A minibinder against a gammaproteobacterial acyltransferase

The target, an acyltransferase from Gammaproteobacteria or possibly one domain of it, has the sequence: MVTLNQLIHKIYLYFLMKRNPIKFAVVIGVKVGRNCRIIRPNSGTFGSEPYLVDIGDNVTVAKGVEFITHDGSLQLFRAKEPLIELFDKVTIGDNVFVGVNSVLLPGTTIQNNVIVGAGSIVKGILEENSVYAGVPAKYICSLDEFLTRNRSRFSYFRDLNAEDKRKAIIERFIS

The starting binder, 74 residues long, has the sequence: MAFDFEDFFGDDGDDLSDDDEREFRRELDLFREAIDSGEISPETRALLREFAHVMATGGDEDDLERVLRMFQRL

Structure prediction before any mutation:
């Protein structure tokens, strides 16, 4: 039976999930550093054990990212070993970007200054100053090399208002 | 009584998954029933109505936290 306090708290969490994703994460137990962006989380984003998730400073978690702290596949062994479970932490350092729809498996450690490409399945340790992507995620290049490879593709529009930015984008990419 | 929550949801569902939105709407229905029942104290009902009002009129999370803290002290 759901108590009235539990009901009101659930409603508050859904409100936070939509209106203040960072506070939502903190309230459910995630450690979150400063200057982070968590994009459109859902009730499953931070797994069954959000208190096993630790996120450093200046981290962006794009939409559809899943932190997995519990391995449910052990269900296959519980007829013989009924009490076994597998939990592990998911830890992100500072200055990290986790791309859209990536999955961070139990025990994942992402070190500082890392880009994770969209749609990646991440396992193990992602070394600092690097770009990783794929299924499973693998080293692609250094962060410096990523910057160098892509320099000619950059635009410099962040100081423009929305109308002027739209015009600038259209001018550059659409004749 | 102004506790229509449709303005909270918006029209695109991108802010909540389909499962989360359905569950949240069910929780809101239970909440409405609790407010309208004769089984809670007048003080509790008044706080629940304030909570619903803040939700419905686009109040921020600080307003909701204030009301939640007052309710938890009852």

The site is mostly helical and lies near the target's N-terminus. It presents nonpolar and aromatic side chains, including Leu4, Leu7, Ile8, Ile11, Tyr12, Tyr14 and Phe15, alongside Lys10, Lys18 and Lys23, with Arg40 and Ser43 on a nearby loop. The binder meets it with three helices and an N-terminal loop.

All structures and binding effects here are computed, and none has been tested by experiment. Each variant is built from and compared with the reference, the best design so far, which is initially the starting binder.

The first variant has lysine in place of Leu48, a residue of the binder's second helix that rests against the target's Leu4 and Ile8. In terms of predicted binding, this is a step backward from the reference. The model cannot place the variant reliably, so its contacts are unknown. A charge beside two aliphatic side chains probably gives up water without gaining a partner. The mutation is dropped.

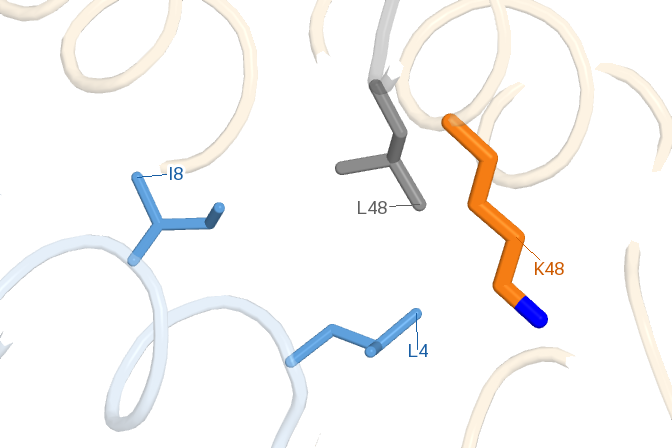
Lysine in place of Leu48 near Leu4 and Ile8, with the old side chain gray, the new one orange and target residues blue. Only one of the repeated predictions is pictured each time, with dashes for its possible hydrogen bonds; the text counts only contacts that most of the models share.

Next come tyrosine in place of Asp20 and alanine in place of Leu64. Asp20, in the first helix, touches the target's Tyr14 and hydrogen-bonds to Ser43, including its backbone; Leu64, in the third, lies against the target's Tyr12 and Phe15. The variant behaves in the model as a compromised binder and is discarded. No dependable pose emerges. Either a disrupted polar anchor or the gap left by alanine could be responsible.

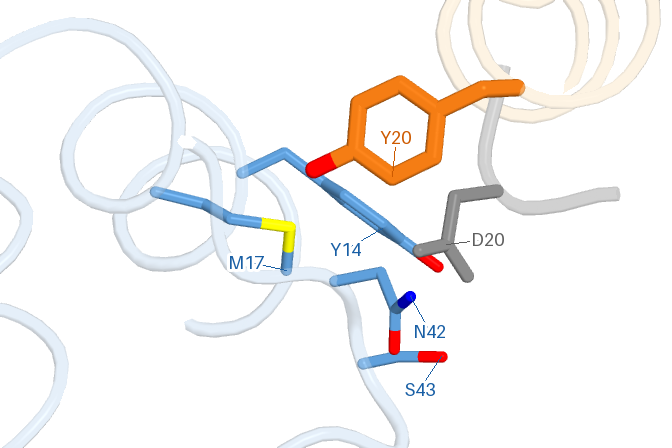
Tyrosine in place of Asp20, overlaid on the earlier design's pose, with the target's Tyr14, Met17, Asn42 and Ser43.

In the binder's loop, asparagine is put in place of Asp14, which only grazes the target's Arg40. The predicted affinity comes out ahead, and this variant becomes the reference. Asn14 lies against the target's Lys18 and hydrogen-bonds to its backbone, while the binder's Phe8 loses its backbone bond to that lysine and Asp15 its packing there. An amide can donate a hydrogen bond where a carboxylate cannot, which may explain the gain.

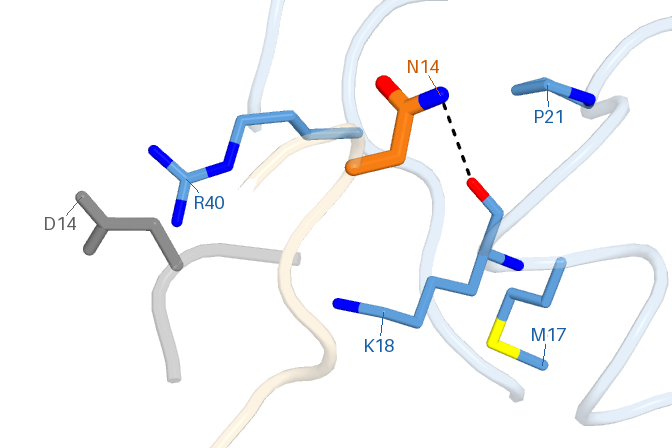
Asparagine in place of Asp14, with the old binder overlaid on the new pose, near the target's Lys18 and Arg40.

Two mutations in the first helix follow: methionine in place of Phe24, which contacts the target's Ile11 and Tyr14, and glutamine in place of Leu30, which contacts its Leu7. Introduced together, they give a predicted affinity that is severely compromised, and the pair is rejected. The binding mode is left uncertain. Both reduce nonpolar surface, and methionine cannot offer the flat, rigid face of a ring, but the two effects are not separated here.

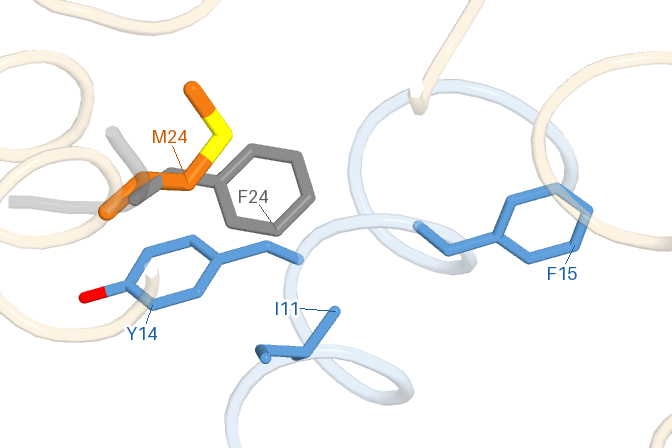
Methionine in place of Phe24, beside the target's Ile11, Tyr14 and Phe15.

Another variant has isoleucine in place of Glu23 and aspartate in place of Glu65. Glu23, in the first helix, leans on the target's Tyr14. Glu65, in the third, both packs against and hydrogen-bonds to the target's Tyr12 and forms a salt bridge with its Lys23. Following these mutations, modeled binding is reduced, so the reference stands. Ile23 still touches Tyr14, and Asp65 keeps both polar links but loses the packing on Tyr12. The shorter acid may fit less well, though the isoleucine could also contribute.

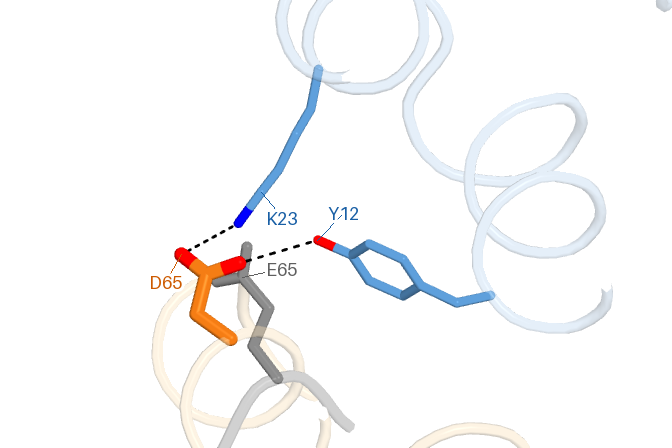
Aspartate in place of Glu65, with the target's Tyr12 and Lys23.

Glutamine in place of Leu30, the neighbor of the target's Leu7, is now paired with threonine in place of Gly58, a second-helix residue that brushes the target's Arg19. If these are engineered into the binder, the target is expected to find it a tighter partner, and both enter the reference. Gln30 still lies against Leu7, Thr58 makes no lasting contact, and the binder's Leu48 and Phe51 lose some packing. These contacts do not explain the gain. The tolerance of glutamine here does suggest that methionine at position 24 was the costlier part of the earlier pair.

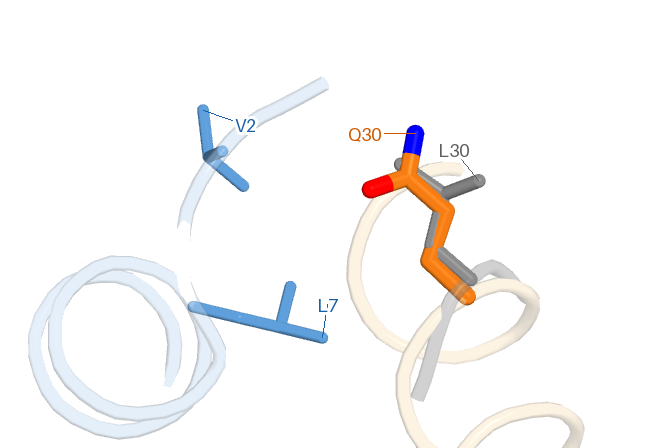
Glutamine in place of Leu30, near the target's Val2 and Leu7.

Leucine then goes in place of Glu27, a first-helix residue that touches the target's Leu7 and Lys10 and forms a salt bridge with the latter. In terms of computed binding, this is an improvement, and it is carried forward. Leu27 gives up the salt bridge but packs against Leu7, Lys10, Ile11 and Tyr14. Together with the carbon chain of the lysine, these residues make a largely nonpolar surface, and covering it seems worth more than the ion pair.

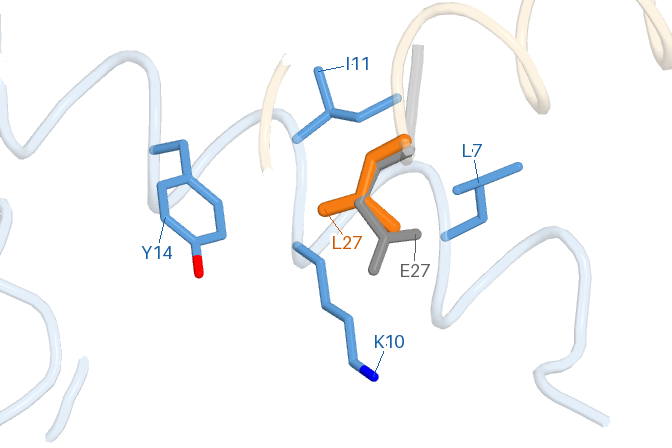
Leucine in place of Glu27, among the target's Leu7, Lys10, Ile11 and Tyr14.

In the third helix, tyrosine is tried in place of Leu68, which sits against the target's Ile8 and Tyr12. The variant is modeled as a binder equivalent to the reference and is not adopted. Tyr68 keeps both contacts and adds packing and a hydrogen bond to the target's His9. Losses elsewhere may offset this, including the contact of the binder's Met55 with Phe15 and the salt bridge of its Glu61 with Lys23.

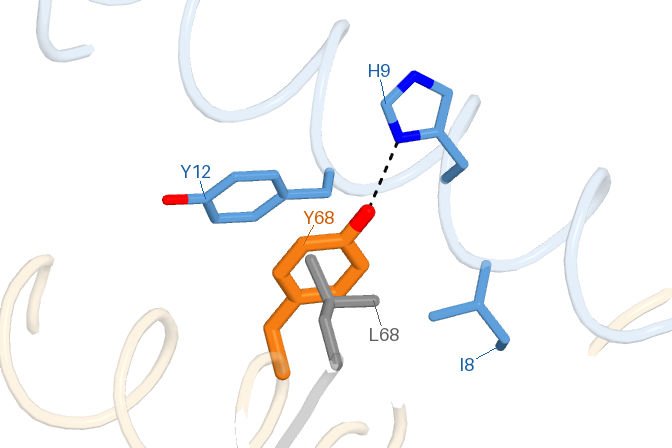
Tyrosine in place of Leu68, with the target's Ile8, His9 and Tyr12.

One turn along, tyrosine is put in place of Gln72, which scarcely reaches the target's Asn5. The predicted affinity comes out even, and glutamine stays. The ring settles against Asn5, but the binder's Leu64 and Glu65 lose their packing on the target's Tyr12, so a gain at the rim may be paid for nearer the center.

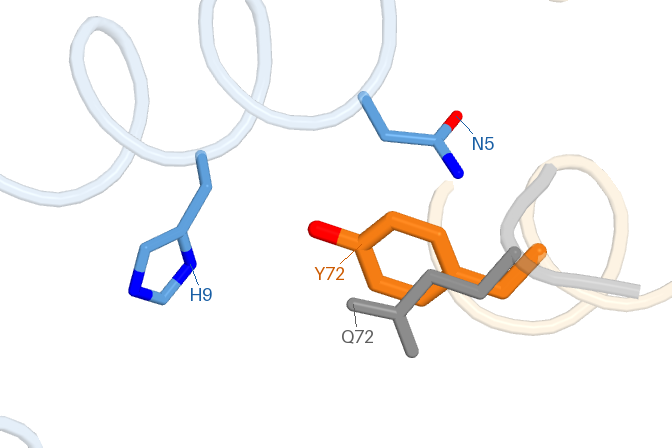
Tyrosine in place of Gln72, near the target's Asn5 and His9.

The next mutation is proline in place of Glu61, early in the third helix. This glutamate touches the target's Leu16, hydrogen-bonds to Asn20 and pairs with Lys23. Introduced into the binder, proline gives a computed affinity that is conserved, and the reference is unchanged. Pro61 packs against Leu16 and Lys23 without either polar link. Those links apparently add little net value, and proline is often accommodated at the start of a helix.

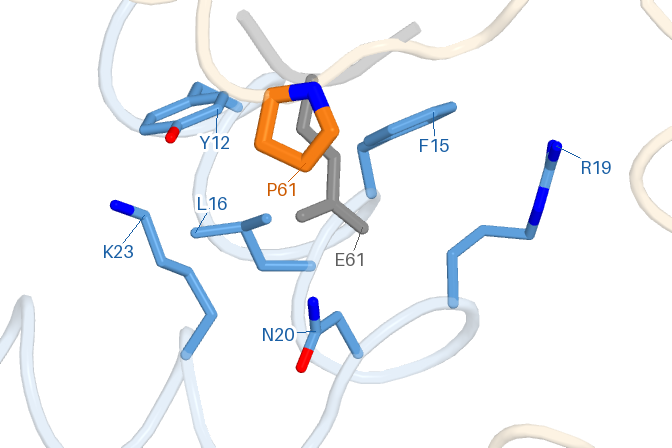
Proline in place of Glu61, with target residues including Leu16, Asn20 and Lys23.

Leucine in place of Phe24 is combined with asparagine in place of Leu48. Phe24 lies against the target's Ile11 and Tyr14, whereas Leu48 now only skims its Ile8. Following these mutations, predicted binding is sharply reduced, and neither is kept. Leu24 reaches the same two residues and Asn48 remains marginal, but the binder's Met55 loses contact with Ile11, Phe51 shifts from Tyr12 to Ile11, and Phe71 leaves Leu4. A smaller side chain at 24 or a polar one at 48 could unsettle the packing among the helices.

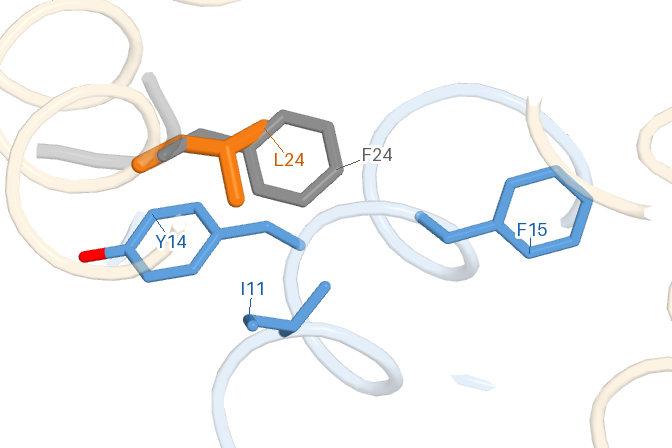
Leucine in place of Phe24, beside the target's Ile11, Tyr14 and Phe15.

Aspartate is then put in place of Leu27, which covers the target's Leu7, Lys10, Ile11 and Tyr14. With this mutation, the target is expected to find the binder a much looser partner, so leucine stays. Asp27 forms a salt bridge with Lys10 and a hydrogen bond to Tyr14 but does not reach Ile11, and some loop contacts with Lys18 and Arg19 disappear. As with glutamate, polar bonds seem a poor substitute for nonpolar cover here.

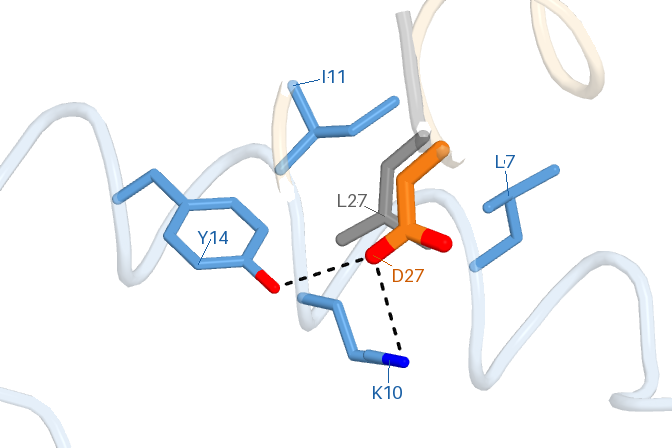
Aspartate in place of Leu27, among the target's Leu7, Lys10, Ile11 and Tyr14.

Histidine is tried in place of Gln72, at the fringe of the target's Asn5. In terms of modeled binding, it is neither a gain nor a loss, and it is set aside. His72 makes the same glancing contact, consistent with a peripheral position that accepts varied side chains.

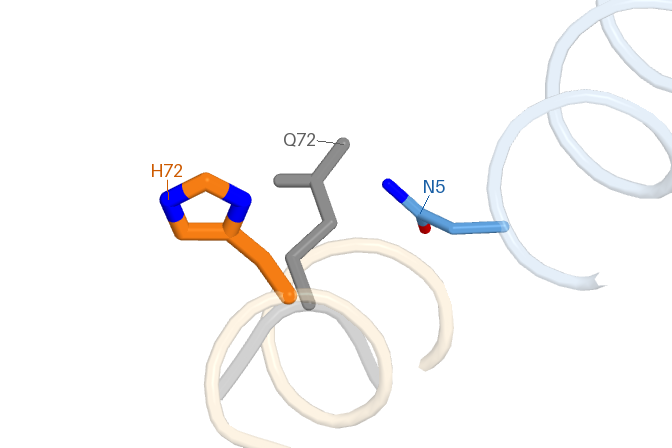
Histidine in place of Gln72, near the target's Asn5.

Valine goes in place of Glu65, the partner of the target's Tyr12 and Lys23. This variant behaves computationally as a badly compromised binder and is rejected. Val65 still touches Tyr12 but can form neither the hydrogen bond nor the salt bridge, and the binder's Phe51 shifts from Tyr12 to Ile11. The lost polar links are the likely cause, perhaps compounded by valine's poor fit in helices.

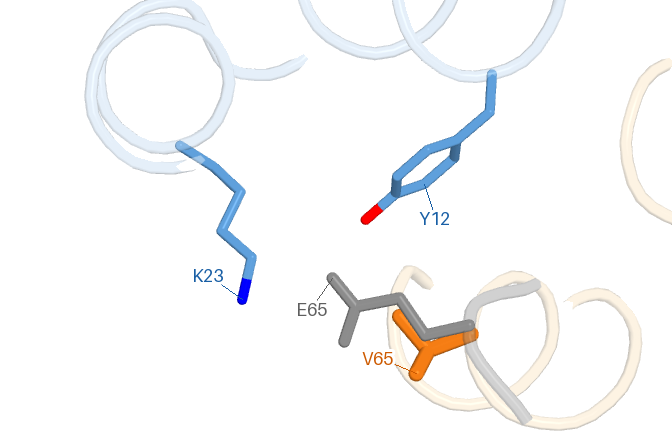
Valine in place of Glu65, with the target's Tyr12 and Lys23.

Asparagine is placed at two third-helix positions: in place of Asp62, which just reaches the target's Lys23, and in place of Glu65, which bonds to both Lys23 and Tyr12. The predicted affinity comes out behind, and both acids are retained. Asn62 has no persistent contact, while Asn65 keeps the packing and hydrogen bond with Tyr12 but lacks the salt bridge. Removing negative charge near Lys23 is probably costly, and the surviving hydrogen bond may be why the drop is smaller than with valine.

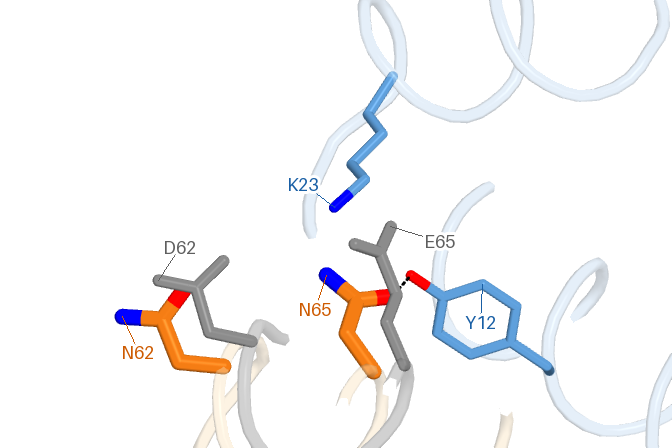
Asparagine in place of both Asp62 and Glu65, with the target's Tyr12 and Lys23.

Another variant has serine in place of Leu27, which spans the target's Leu7, Lys10, Ile11 and Tyr14, and valine in place of Leu64, which meets its Tyr12 and Phe15. Together they give a modeled affinity that is greatly compromised, and the reference holds. Ser27 makes only a hydrogen bond to Lys10, Val64 no longer reaches Phe15, and the loop contacts around Lys18 rearrange. Both smaller side chains plausibly leave nonpolar surface uncovered, though their shares of the loss are unknown.

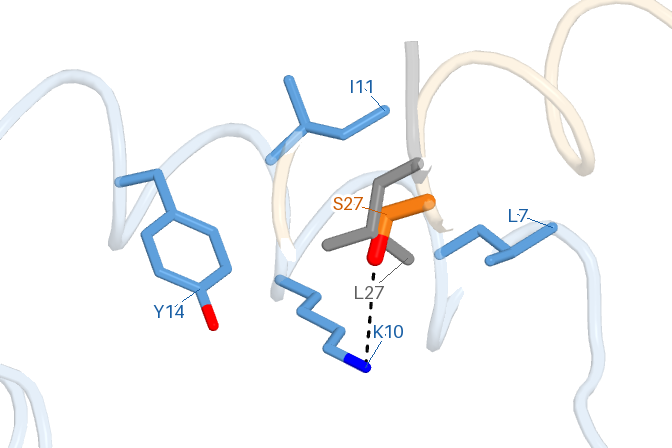
Serine in place of Leu27, among the target's Leu7, Lys10, Ile11 and Tyr14.

In the loop, valine is put in place of Asp15, which forms a salt bridge with the target's Lys18. Following this mutation, predicted binding is essentially unaltered, and aspartate stays. Val15 makes only faint contact with Lys18 and Arg40. The bridge may be dispensable because the binder's Asp12 also pairs with Lys18 in the reference.

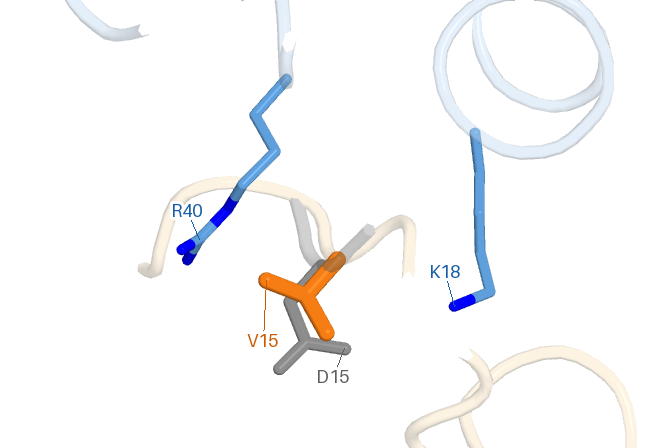
Valine in place of Asp15, near the target's Lys18 and Arg40.

The best design overall therefore carries asparagine in place of Asp14, leucine in place of Glu27, glutamine in place of Leu30 and threonine in place of Gly58. It is predicted to bind far better than the starting binder, with a confidently modeled interface.

Its sequence is: MAFDFEDFFGDDGNDLSDDDEREFRRLLDQFREAIDSGEISPETRALLREFAHVMATTGDEDDLERVLRMFQRL

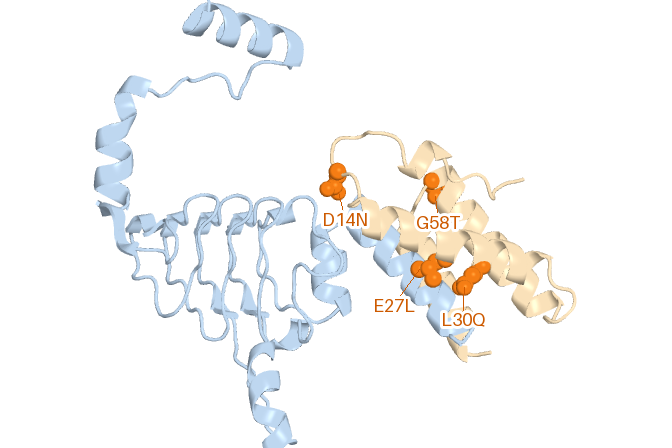
The final complex, with the target pale blue, the binder pale orange and the side chains that differ from the start as orange spheres.

The predictions favor a binder that covers the target's helical face with sizeable nonpolar side chains. The clearest case is leucine at binder position 27, over the target's Leu7, Lys10, Ile11 and Tyr14, where acids fare worse despite their salt bridges. Phe24 and Leu64 also appear worth keeping, although that evidence comes from paired mutations. The binder's Phe31, Phe51, Met55, Leu68 and Phe71 complete the modeled nonpolar surface.

Polar groups are favored at particular spots: glutamate at binder position 65 to engage the target's Tyr12 and Lys23, asparagine at 14 to reach the backbone of Lys18 and Arg40, and, less certainly, aspartate at 20 for Ser43. Binder positions 15, 61, 68 and 72 accept the substitutions tried without predicted gain. The models argue against a positive charge at 48, smaller side chains at 24 or 64, a charged or small polar residue at 27, and removal of the glutamate at 65.